# Side-chain changes in a nanobody designed against a Pseudomonas ABM domain

The nanobody covered a largely hydrophobic surface on an ABM domain-containing protein from Pseudomonas, where a helix runs beside a β-strand. All structures and effects on binding described here were computed by a structure prediction model, and none was measured.

Target sequence: MSSTASNSIRIRAAQGRADELGEHLNQLLATLRQAPGCLGYELRRDHLDPQRWSVHGQWRSAAEMQAHFNLPAAQGFIDLLARRLACALDFDH

Starting nanobody: QLQLVESGGGLVQAGGSMRLSCAASRNVDILWVGWHRQAPGKQRELVAKIFGDTPSSADSVKGRFTISRDNTKNTVYLQMNSLKVEDTAVYYCAAVLSRRWEMYWGQGTQVTVSS

Numbering is sequential along each chain, with no antibody scheme applied. In the starting design, binder W101 in CDR3 lay against target A74, F77, I78, L89 and F91, and its backbone hydrogen-bonded to that of L89. Binder L31, W32, F51, V96 and M103 lined the helix, while framework residues reached target A82 and R84. Each variant was made from, and compared with, the best design so far, called the reference. All changes were in the binder.

## 1. W101L, E102L and M103V

Together, W101L, E102L and M103V were computed to be strongly unfavorable. W101 had bridged the target's helix and strand, E102 had grazed target C87 and A88, and M103 had rested on L81 and A82. The variant could not be placed reliably. Smaller side chains at 101 and 103 may have left this hydrophobic surface underfilled.

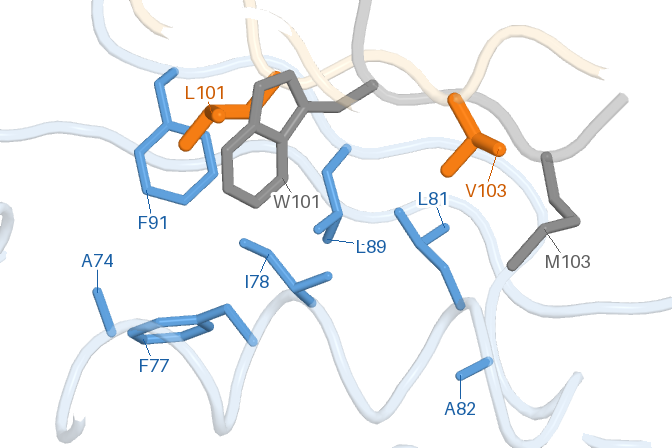
W101L and M103V near target F77, I78, L81 and F91, with old side chains gray, new ones orange and target residues blue. In every panel, a dashed line is a polar contact in that particular model; the discussion ignores those that don't recur across predictions.

## 2. L31F, F51T and E102K

The variant with L31F, F51T and E102K was a poorer predicted binder. L31 had contacted target I78, and F51 had covered A74, Q75 and I78. Threonine offers less nonpolar surface to the helix, but the new binding geometry was uncertain, and the bulkier F31 or the reversed charge at 102 could also have mattered.

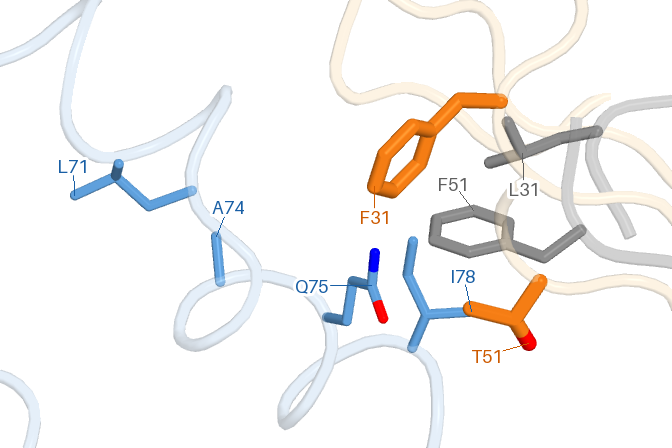
F51T and L31F beside target L71, A74, Q75 and I78.

## 3. L31K, V96L and E102D

With L31K, V96L and E102D, the nanobody was expected to be a much weaker binder. No dependable arrangement emerged. Lysine brought a charge to a position that had touched hydrophobic target I78, and leucine may have crowded the contact V96 had made with L81. Aspartate shortened a side chain that had scarcely reached the strand.

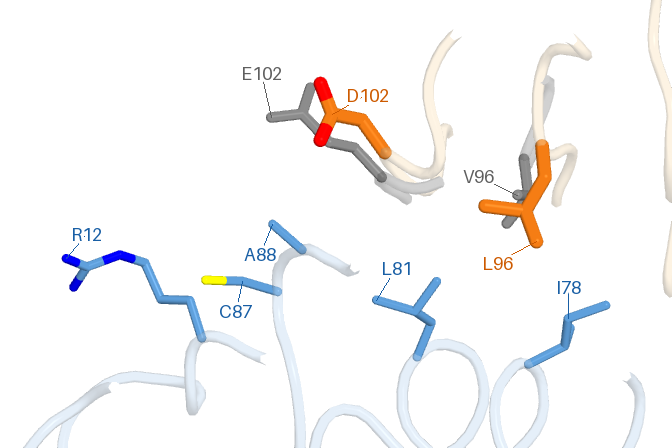
E102D and V96L with target L81, C87 and A88.

## 4. F51H and W101Y

The pair F51H and W101Y was predicted to be highly deleterious. Both original rings had lain against target A74 and I78, and the variant's contacts were unresolved. The replacements were still aromatic but smaller and more polar, suggesting that aromatic character alone was not enough for this patch.

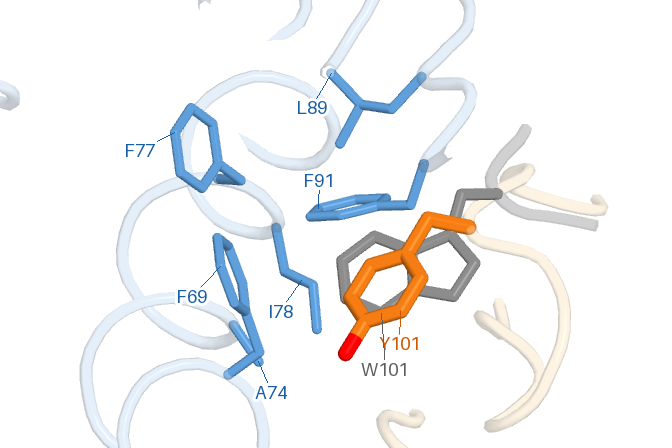
W101Y among target A74, F77, I78, L89 and F91.

## 5. W32P, K49P and F51W

Combining W32P, K49P and F51W gave a far poorer predicted binder. W32 had covered target I78 and A82, whereas K49 had only brushed Q75. The complex was not modelled with confidence. Proline restricts the backbone and removes its amide hydrogen, so the loops facing the helix may have been distorted, and the larger ring at 51 may have fitted poorly.

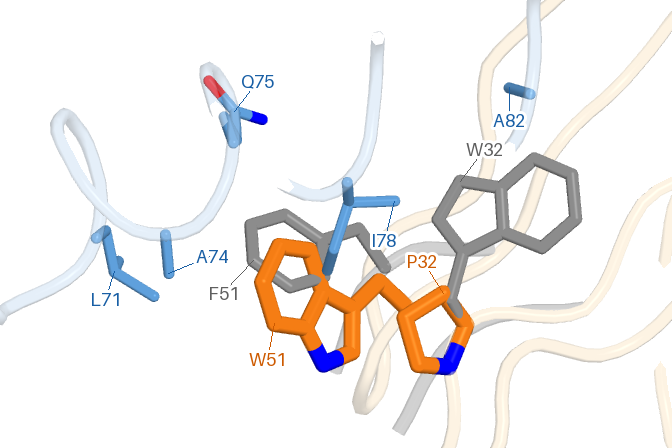
F51W and W32P, overlaid on the reference pose, near target Q75, I78 and A82.

## 6. L31P

On its own, L31P was computed to be very unfavorable. The leucine had leaned on target I78, and with proline the nanobody had no well-defined placement. The loss of that contact, an altered CDR1 backbone beside W32, or both could have been responsible.

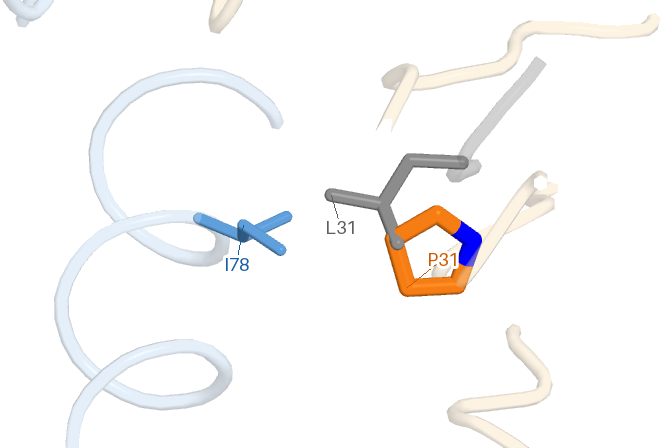
L31P next to target I78.

## 7. W32F, K49Q and M103W

Much weaker binding was expected from W32F, K49Q and M103W. Flexible M103 had fitted against target L81 and A82, where a rigid indole may have been too large. The variant also shrank the ring over I78 and removed a charge near Q75, and its uncertain structure could not separate these effects.

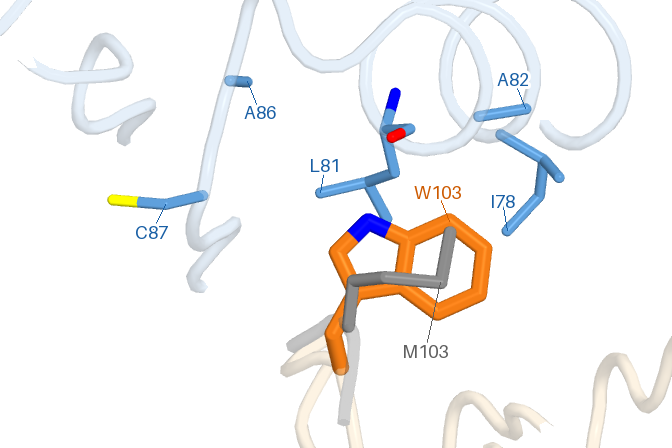
M103W near target I78, L81, A82 and C87.

## 8. L31E, K49Y and W101R

The changes L31E, K49Y and W101R were predicted to be severely deleterious. L31 and W101 had both met nonpolar target side chains, including I78, while K49 had been peripheral. No reliable contacts could be assigned afterward, but the cost of burying charged groups on this surface was a plausible cause.

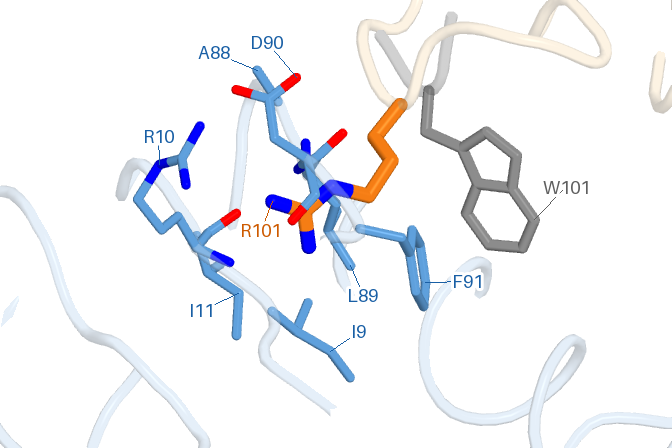
W101R, superimposed on the reference pose, with target A88, L89, D90 and F91.

## 9. L31I and F51I

Introducing L31I and F51I produced a poorer predicted binder. Both positions had touched target I78 and both stayed hydrophobic, yet the nanobody's placement became doubtful. Isoleucine branches close to the backbone, so shape may have mattered at one or both sites.

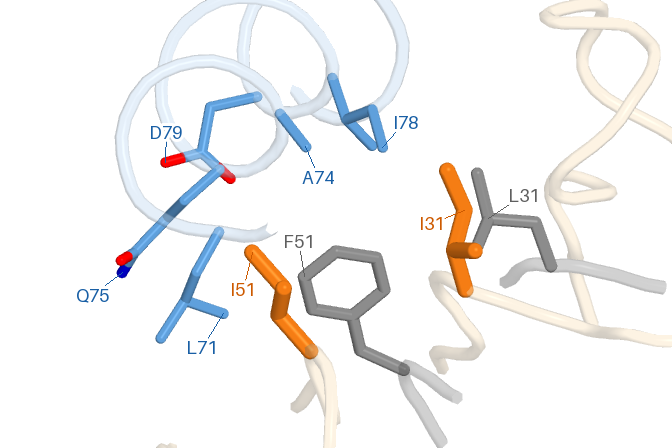
F51I and L31I beside target A74, Q75 and I78.

## 10. F51K and E102D

F51K with E102D was computed to be strongly unfavorable. A charged lysine replaced the ring that had covered target A74, Q75 and I78, and no trustworthy complex resulted. This seemed a likelier cause than shortening the marginal E102, although neither change was tested alone.

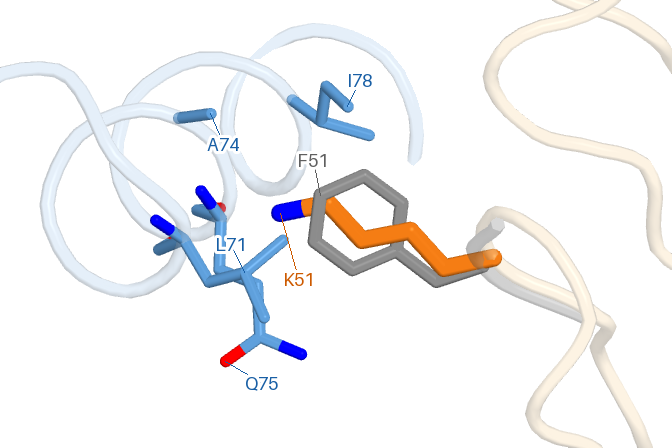
F51K, laid onto the reference pose, near target A74, Q75 and I78.

## 11. W101Y and M103F

The variant carrying W101Y and M103F was expected to be a far weaker binder. Its orientation on the target was unsettled. Tyrosine may not have spanned target F77 to F91 as tryptophan had, and phenylalanine may have adapted less well than methionine to L81 and A82.

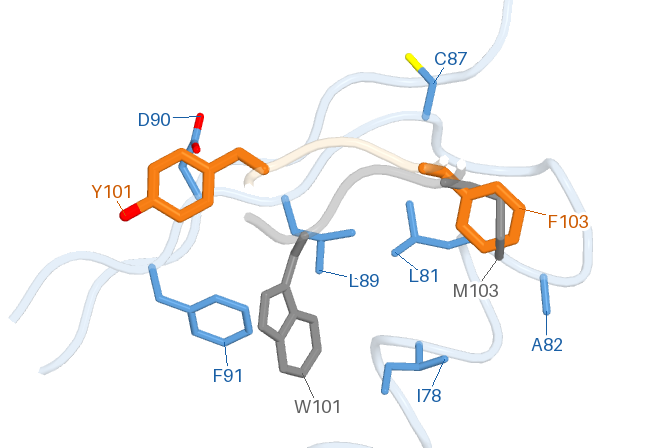
W101Y and M103F, overlaid on the reference pose, with target I78, L81, A82 and F91.

## 12. R100G and E102R

R100G and E102R were jointly predicted to be deleterious. R100 had made no persistent contact, E102 had only skimmed target C87 and A88, and the variant was not confidently placed, so contacts did not explain the result. The starting design remained the reference.

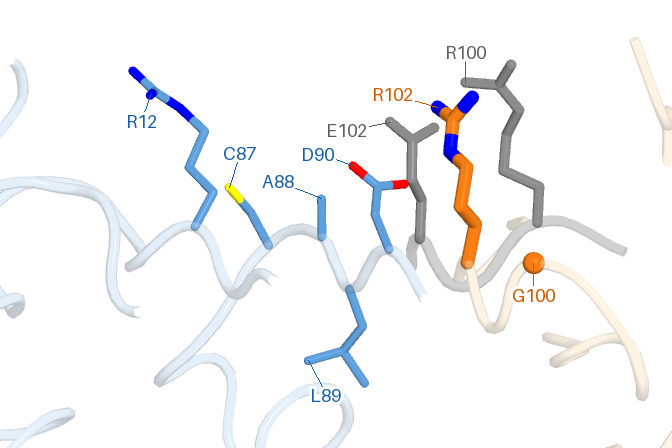
E102R and R100G with target R12, C87, A88 and D90.

## 13. W32Y, F51L and T54V

The combination of W32Y, F51L and T54V was a better predicted binder and became the reference. Y32 kept the contact with target I78 but not A82, L51 retained only Q75, and position 54 had no stable contact before or after. Binder H36 lost its hydrogen bond to the A82 backbone, and R44 and W105 no longer pressed against target R84.

These losses did not readily explain a gain. Looser contact between the positively charged R44 and R84 might have helped, but no single change could be credited.

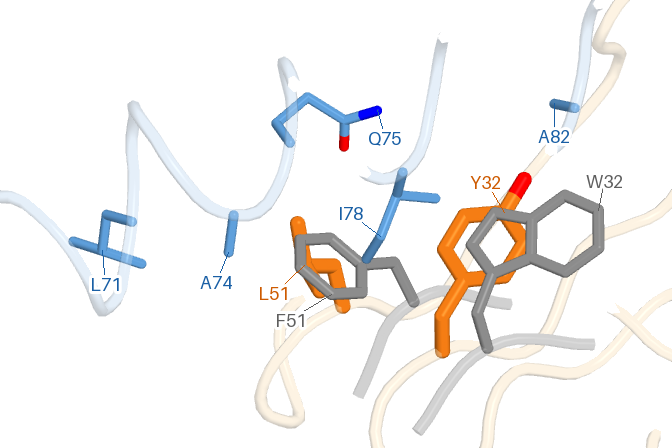
F51L and W32Y beside target A74, Q75, I78 and A82.

## 14. G52L and E102I

Adding G52L and E102I was computed to be highly favorable, and both were carried forward. G52 had made no lasting contact, whereas L52 reached target N70 and L71. I102 rested on target A88, as E102 had in the reference, but offered that methyl group a nonpolar partner. Elsewhere, binder L51 gained contact with target L71, V96 with I78, and R100 with D90. Wider hydrophobic coverage probably contributed, though the share of each change was unknown.

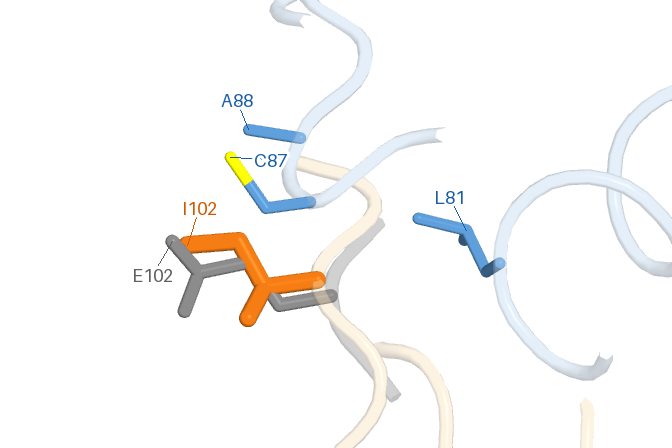
E102I near target L81, C87 and A88.

## 15. Y32V

The single change Y32V was predicted to be strongly deleterious and was not kept. Valine still touched target I78, but binder V96 lost its contact with that residue while L51 gained one. The small, branched side chain apparently rearranged the packing around I78 without replacing what the tyrosine ring had supplied.

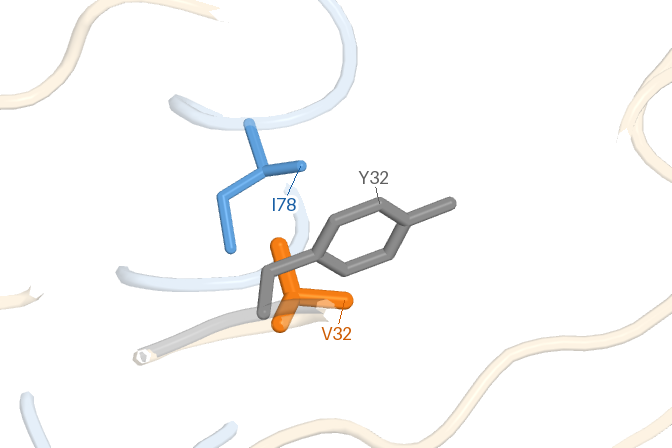
Y32V next to target I78.

## 16. L97G

With L97G, the nanobody was expected to be a stronger binder, and the change was retained. Neither leucine nor glycine made a consistent target contact, so the interface offered no direct explanation. Glycine may have let CDR3 settle more easily against the target.

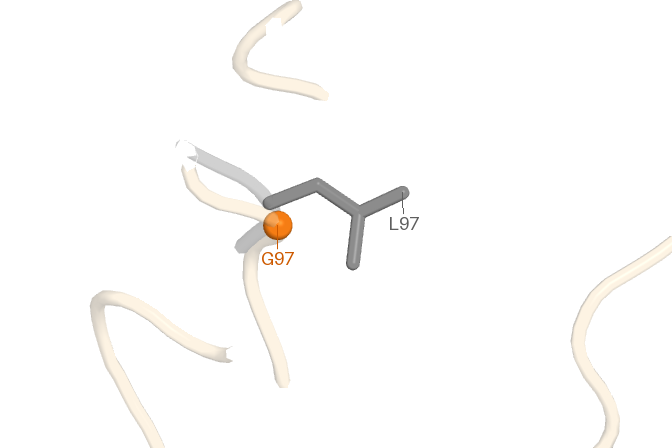
L97G, with no target residue close enough to be drawn.

## The final design

The best design overall was variant 16, which carried W32Y, F51L, G52L, T54V, L97G and E102I. It was a far better predicted binder than the starting nanobody, and its interface was modelled with confidence.

Final nanobody: QLQLVESGGGLVQAGGSMRLSCAASRNVDILYVGWHRQAPGKQRELVAKILLDVPSSADSVKGRFTISRDNTKNTVYLQMNSLKVEDTAVYYCAAVGSRRWIMYWGQGTQVTVSS

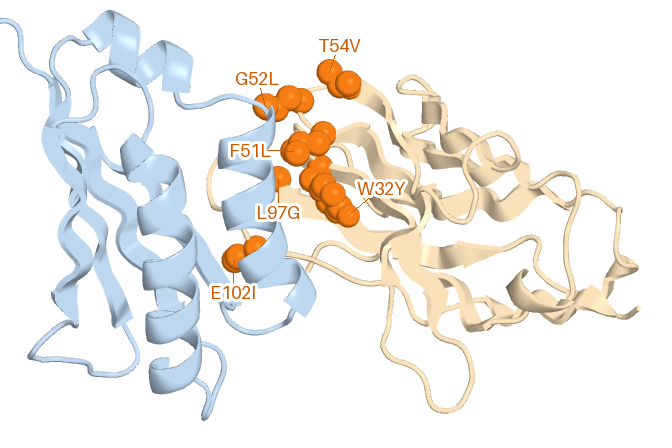
The whole final complex, with the target pale blue, the binder pale orange and side chains that differ from the start as orange spheres.

In this complex, binder L51, L52 and V54 gathered around target L71, with L51 also touching A74 and Q75. Binder K49 hydrogen-bonded to target Q75, and R100 formed a salt bridge with D90. Like charges lay close together where binder R44 approached target R84 and binder R100 approached target R12.

## What this target wants from a binder

The predictions favored close hydrophobic packing across the helix and its neighboring strand. At the center, they favored tryptophan at binder position 101, bridging the two and pairing its backbone with target L89, supported by compact V96 and flexible M103 around target L81. Every variant that altered these residues fared much worse, although always with other changes present.

Along the helix, the preferred design had tyrosine at 32 over target I78 and aliphatic side chains at 51, 52 and 54 around L71. Along the strand, it had nonpolar isoleucine at 102 against A88. Positive residues at 49 and 100 found polar partners, and glycine was favored over leucine at the noncontacting position 97.

The clearest changes for a designer to avoid, each computed alone, were proline at 31 and valine at 32. Combined changes also argued, less directly, against charges at 31, 51 and 101, smaller side chains at 101, and aromatic rings at 103.